Q: A glycine, the residue with no side chain, lies in a strand at this site on the PRC-barrel domain-containing protein from Euryarchaeota. The binder facing it is a nanobody.

The target sequence, possibly one domain of the protein, is: MTRVFARSLSRKKVMSNDGKVIGTLKNLRVDFDSGQVVEMLVHPDASFDTSNYDMEDDKILKVSFEAVKDIKDYIVVDRYLARK

The starting nanobody is: EVQLVESGGGLVQPGGSLRLSCAASGFDFDDYNMYWVRQAPGKGLEWVATIIAALDFTYYVDSVKGRFTISRDNAKKSLYLQMNSLRAEDTAVYYCARGPPGTPFKSLEELFSYYRGQGTLVTVSS

How do they meet?

A: Every structure and binding outcome here comes from computational prediction, and none is measured. Numbering runs sequentially along each chain, without an antibody scheme. That glycine, target Gly35, is surrounded by binder Tyr35, Trp47, Thr50 and Tyr59. Of the nanobody's binding loops, or CDRs, CDR2 covers a largely hydrophobic patch, while CDR3 reaches target Gln36 and Glu66.

Q: Taking that as the working design, what does Y35N+K106V do?

A: Binder Tyr35 in CDR1 rests on target Gly35, and Lys106 in CDR3 grazes target Gln36. By the model, the pair makes binding less likely. No reliable pose emerges, so there are no new contacts to interpret, and neither swap can be blamed alone.

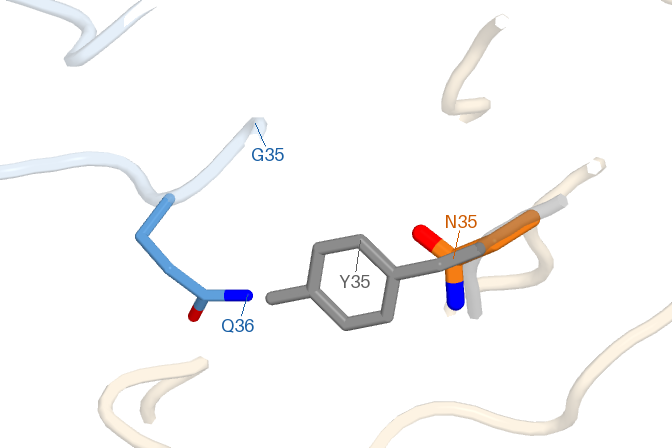
The Y35N swap is shown with the old side chain in gray, the new one in orange, and target Gly35 and Gln36 in blue. These views use one predicted model apiece and draw its polar contacts as dashes; only those that persist from model to model count as bonds in the text.

Q: What about P100R?

A: Pro100 in CDR3 has no lasting contact with the target. With arginine, the nanobody is predicted more likely to bind, and this becomes the working design. Arg100 finds no steady partner either, but binder Tyr35 and Pro104 settle against target Gln36, while binder Phe105 leaves target Ser34. The benefit may be indirect, with the loop rearranging once a rigid proline is gone.

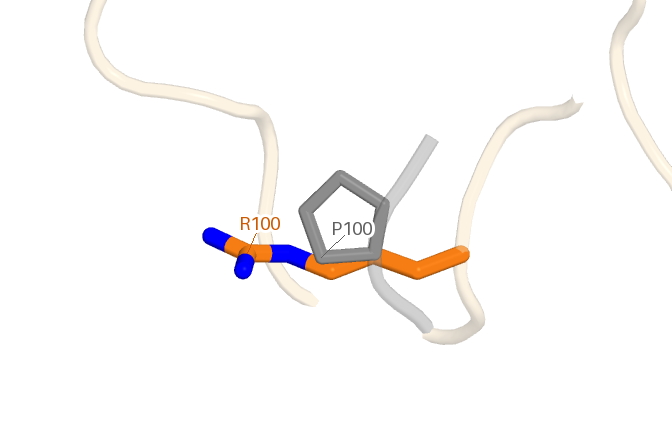
The P100R swap is shown with no target residue near enough to draw.

Q: How does T50Y fare?

A: Thr50 in CDR2 hydrogen-bonds to the backbone of target Gly35. The model finds this variant far less likely to bind and cannot place it with confidence. Tyrosine is probably too bulky for a spot where a short side chain reaches the target's backbone. Thr50 stays.

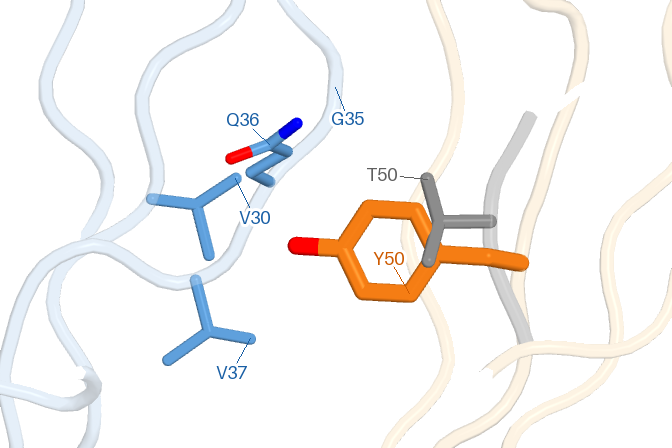
The T50Y swap appears beside target Val30, Gly35, Gln36 and Val37.

Q: And Y35S?

A: Binder Tyr35 now leans on target Gln36. Binding is less likely with serine, according to the model. Ser35 makes no persistent contact, and binder Phe57 loses target Leu28. Serine seems too short to fill the ring's space.

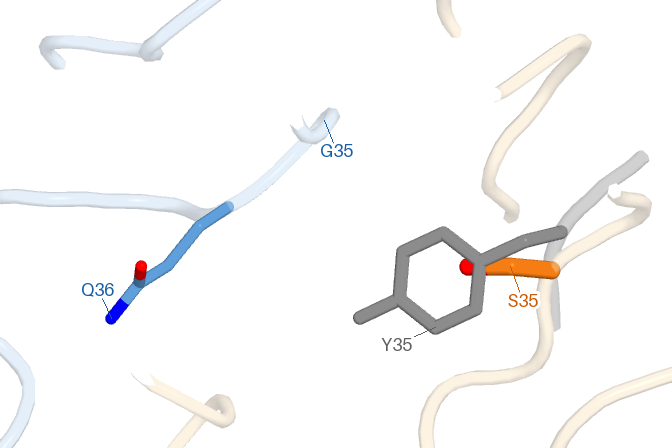
The Y35S swap is drawn with target Gly35 and Gln36.

Q: What happens with Y59E?

A: Tyr59 in CDR2 lies against target Phe5, Val30, Gly35 and Val37, and hydrogen-bonds to the backbone of Gly35 and Val37. The variant is about as likely to bind, by the model, so the working design keeps tyrosine. Glu59 contacts target Phe5 and Phe32, binder Phe57 picks up target Val30, and binder Lys65 comes near the similarly charged target Arg3. Repacking may offset the lost hydrogen bonds.

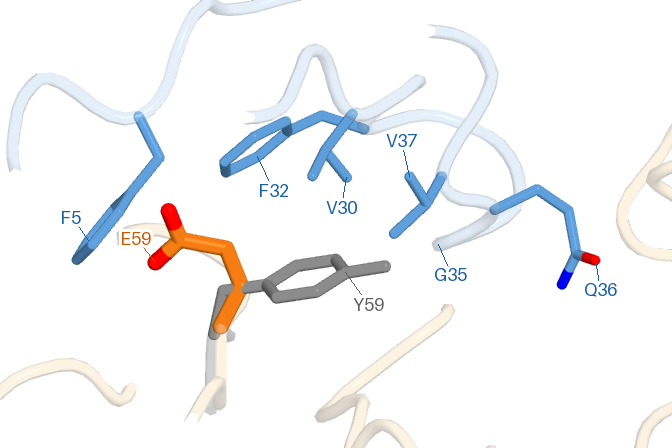
The Y59E swap is shown among target Phe5, Val30, Phe32, Gly35, Gln36 and Val37.

Q: What does A54G do?

A: Ala54 in CDR2 sits against target Ile71. The model rates the glycine version more likely to bind, and it joins Arg100 in the working design. Gly54 only brushes target Lys12 and Ile71, so the contacts don't explain the gain. Glycine may allow a more comfortable turn in the loop.

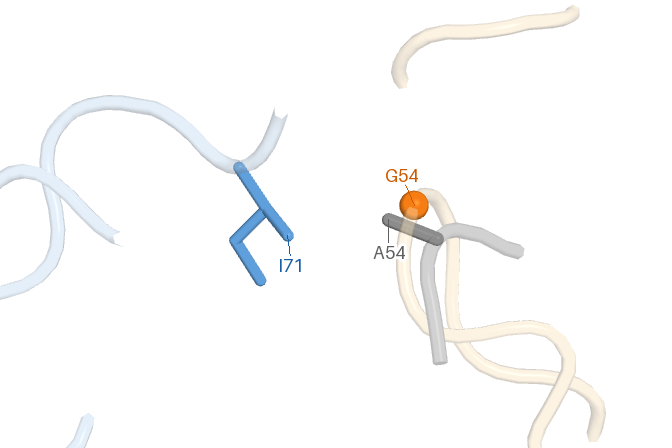
The A54G swap appears next to target Ile71.

Q: How about F105H?

A: Phe105 in CDR3 presses on target Gln36 and hydrogen-bonds to it through its own backbone. Histidine leaves the nanobody less likely to bind, by the model. His105 keeps those interactions, touches target Ser34 and bonds to its backbone, and binder Pro104 gains target Glu66. However, binder Tyr35 loses target Gln36, and binder Leu108 loses target Ser34. An added polar bond apparently cannot replace the packing around a hydrophobic ring.

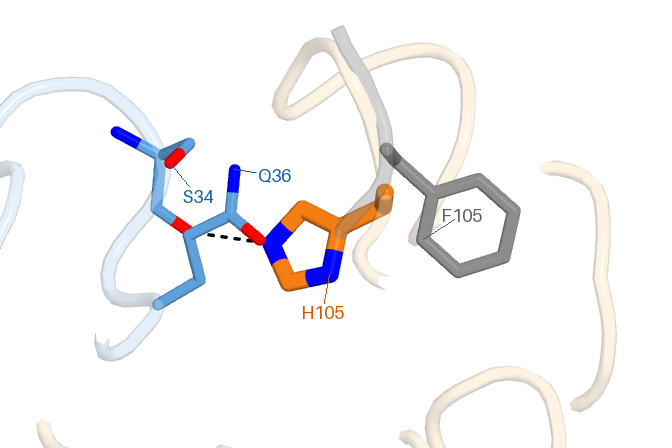
The F105H swap is drawn with target Ser34 and Gln36.

Q: What comes of Y35H?

A: In the working design, binder Tyr35 covers target Gly35 and Gln36. The prediction is that histidine makes binding less likely. His35 hydrogen-bonds to Gln36 in place of that packing, and binder Tyr59 no longer packs against target Val37. As with serine, the likely cost is losing a broad ring over the strand.

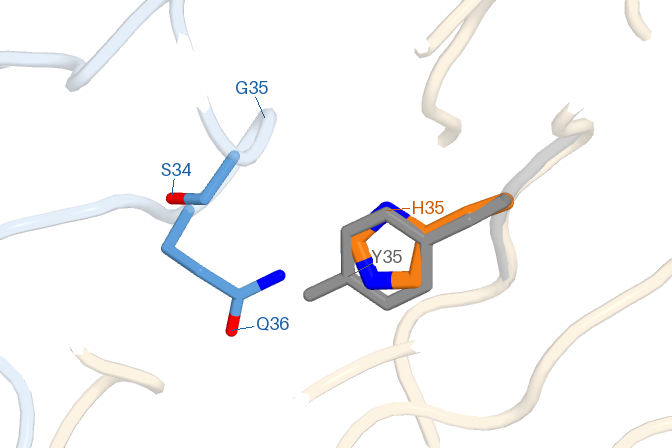
The Y35H swap is shown near target Ser34, Gly35 and Gln36.

Q: And the trial with L111V?

A: Leu111 in CDR3 skims target Ser34 and Gln36. With valine, the model judges binding less likely. Val111 actually makes firmer contact with Gln36, so the contacts leave this result unexplained.

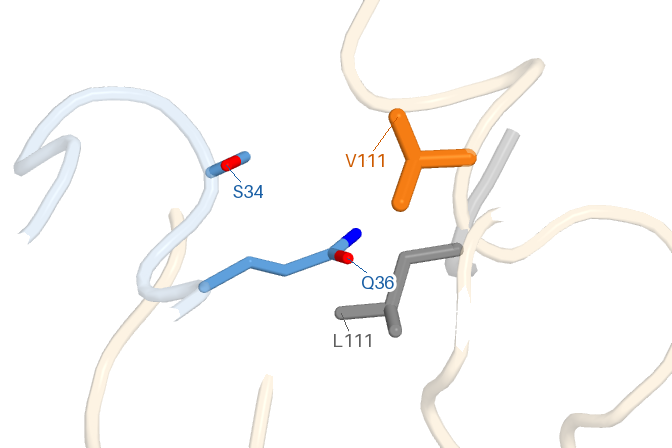
The L111V swap appears with target Ser34 and Gln36.

Q: What about F105P?

A: Binder Phe105 holds target Gln36 by both packing and a backbone hydrogen bond. This variant comes out of the model less likely to bind. Pro105 still rests on Gln36, but the bond is gone. Proline has neither a backbone NH to donate nor an aromatic ring, and the histidine result suggests that the side chain matters even when the bond survives.

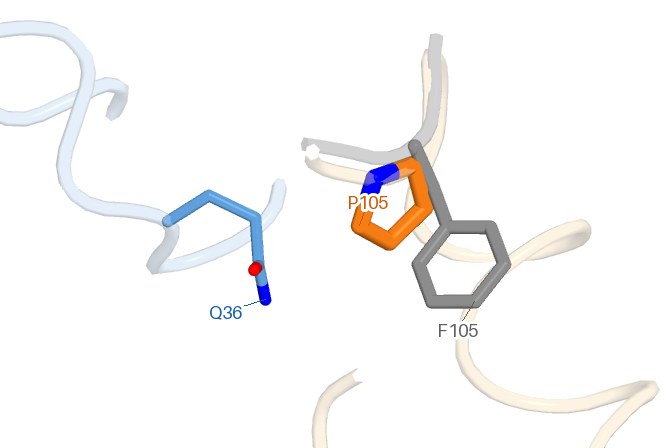
The F105P swap is drawn beside target Gln36.

Q: How does T103S+F105P compare with the working design?

A: Thr103 in CDR3 lightly touches target Glu66, and binder Phe105 engages target Gln36 as before. Binding is again less likely, by the model. Ser103 stays at the fringe of Glu66, and Pro105 hardly reaches Gln36. Binder Pro104 and Leu108 lose target Gln36 and Ser34, respectively. The proline could account for the decline, given its effect alone.

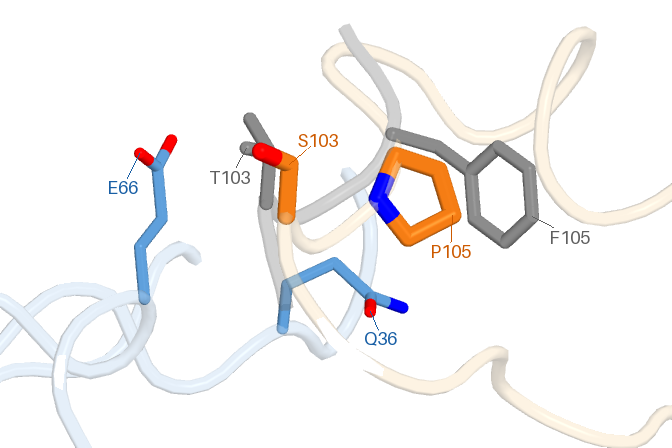
The T103S+F105P swaps are shown with target Gln36 and Glu66.

Q: What does D31Y+Y35A do?

A: Asp31 in CDR1 just reaches target Lys72, while binder Tyr35 lies over target Gly35 and Gln36. Together the swaps make the nanobody far less likely to bind, in the model. Neither new residue holds a contact, and binder Pro104 slips off Gln36. Losing the ring at position 35 plausibly contributes, though this trial cannot separate the swaps.

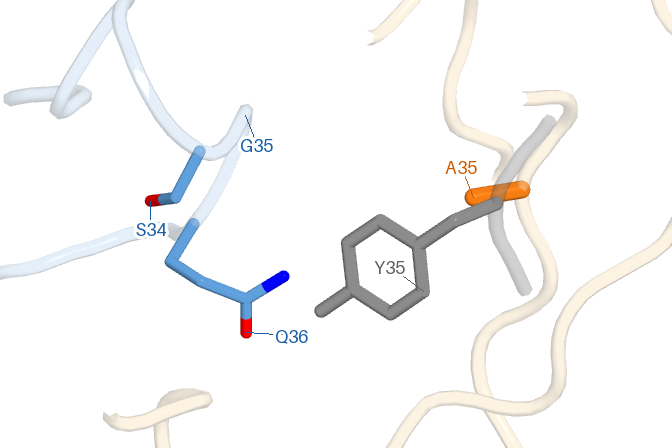
The Y35A swap appears near target Ser34, Gly35 and Gln36.

Q: And P101I+P104L?

A: Both are in CDR3, where Pro101 has no stable target contact and Pro104 rests on target Gln36. By the model, this variant is more likely to bind, so both swaps enter the working design. Ile101 nestles against target Val68 and Ile71. Leu104 keeps Gln36 and extends to Phe65 and Glu66 in a target helix, and binder Phe105 regains target Ser34. Larger aliphatic side chains probably bury more hydrophobic surface, but neither swap can take the credit alone.

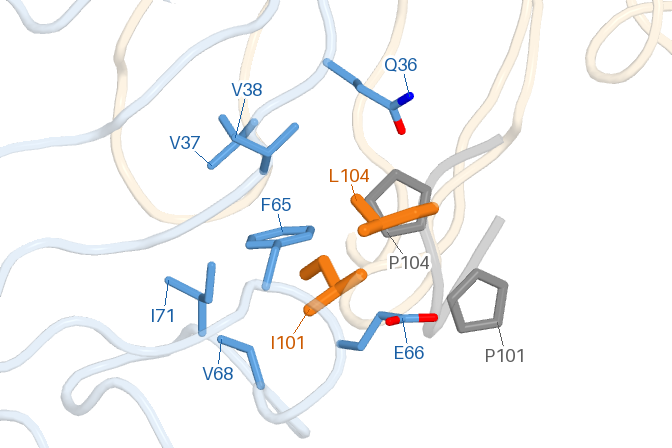
The P101I+P104L swaps are drawn among target Gln36, Val37, Val38, Phe65, Glu66, Val68 and Ile71.

Q: What happens with D31S?

A: Binder Asp31 now forms a salt bridge with target Lys72, while lying close to the negative charge of target Asp70. Serine makes binding less likely, the model predicts. Ser31 merely grazes Asp70, which suggests that the salt bridge is worth more than relief from the repulsion.

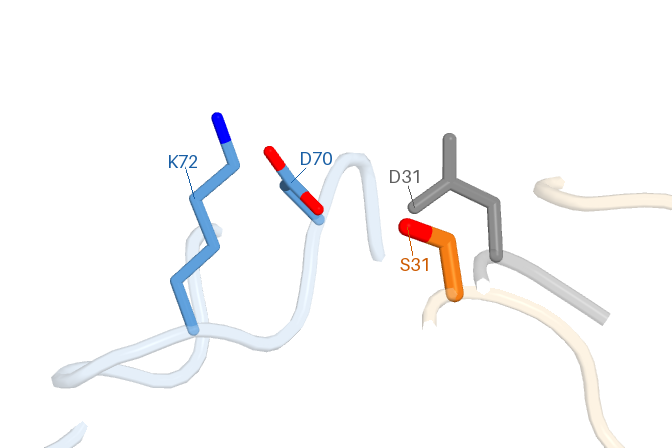
The D31S swap is shown with target Asp70 and Lys72.

Q: How about D31G+F105P?

A: Binder Asp31 pairs with target Lys72, and binder Phe105 contacts target Ser34 and Gln36, with its backbone bond to the latter. The model rates the result far less likely to bind. Gly31 has no steady partner, and Pro105 keeps only packing on Gln36. Binder Leu111 gains Gln36, but binder Ile101 loses target Val68 and Ile71, and binder Leu104 loses target Phe65. Weakening CDR1 and CDR3 together may loosen the wider interface.

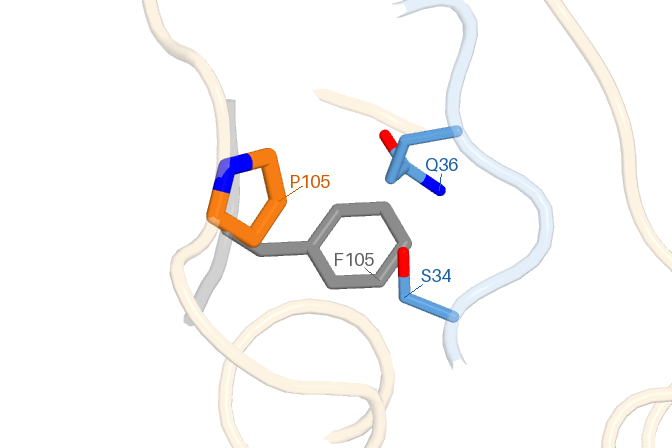
The F105P swap appears beside target Ser34 and Gln36.

Q: What does T103V do?

A: Binder Thr103 makes only glancing contact with target Gln36 and Phe65. The modelled likelihood of binding is essentially unchanged, and threonine stays. Val103 is just as peripheral, although binder Ile101 adds target Phe65. The similar shapes of threonine and valine may make them interchangeable here.

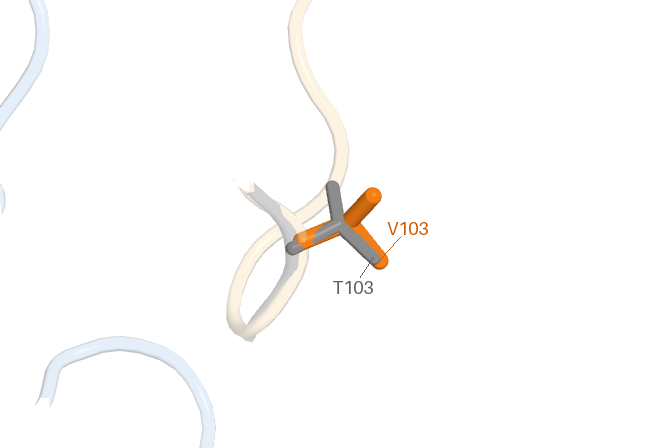
The T103V swap is shown with no target residue close enough to include.

Q: And D31L+T103A?

A: Binder Asp31 bridges to target Lys72 near Asp70, and binder Thr103 skims target Gln36 and Phe65. This pair is less likely to bind, by the model. Leu31 only brushes target Asp70, as Ala103 does target Glu66. Binder Ile101 comes away from target Val68 and Ile71, and binder Leu104 from target Phe65. The missing salt bridge is a plausible cause, as with serine, but alanine may contribute.

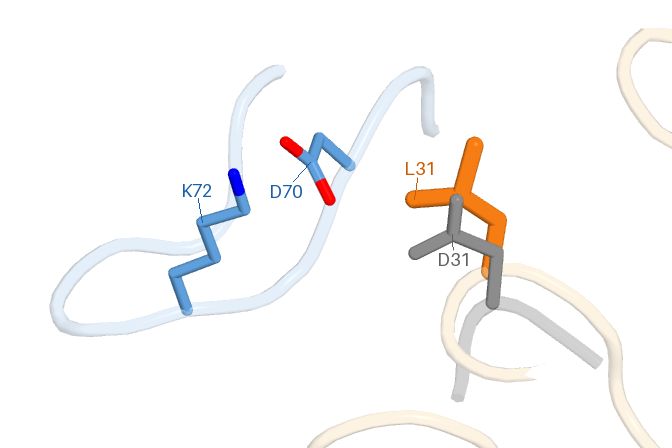
The D31L swap is drawn with target Asp70 and Lys72.

Q: Which design ranks highest overall?

A: The one carrying A54G+P100R+P101I+P104L. By the model, it is far more likely to bind than the start, and its interface is predicted with confidence.

Its sequence is: EVQLVESGGGLVQPGGSLRLSCAASGFDFDDYNMYWVRQAPGKGLEWVATIIAGLDFTYYVDSVKGRFTISRDNAKKSLYLQMNSLRAEDTAVYYCARGRIGTLFKSLEELFSYYRGQGTLVTVSS

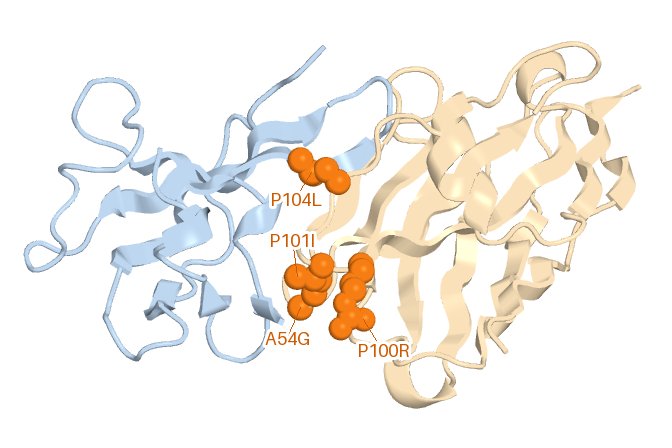
The whole final complex is shown with the target in pale blue, the binder in pale orange, and side chains that differ from the start as orange spheres.

Q: So what does this target want from a binder?

A: The predictions favor close packing around target Gly35 and Gln36. On the binder, that means a broad aromatic at 35, a small hydrogen-bonding threonine at 50, and phenylalanine at 105 with its backbone free to bond. They favor aliphatic side chains at binder 101 and 104, taken together, to reach target Phe65, Val68 and Ile71, and aspartate at binder 31 opposite target Lys72. Binder Gly54, Arg100 and Leu111 are also preferred, for reasons their own contacts don't reveal.

Binder Trp47, Ile52, Leu55, Phe57, Tyr59 and Leu108 supply further packing, and binder Asp62 pairs with target Arg3. Of these only 59 is varied, and it tolerates glutamate, much as 103 tolerates valine. In the binder, the predictions argue against bulk at 50, smaller residues at 35, proline or histidine at 105, and removing the charge at 31.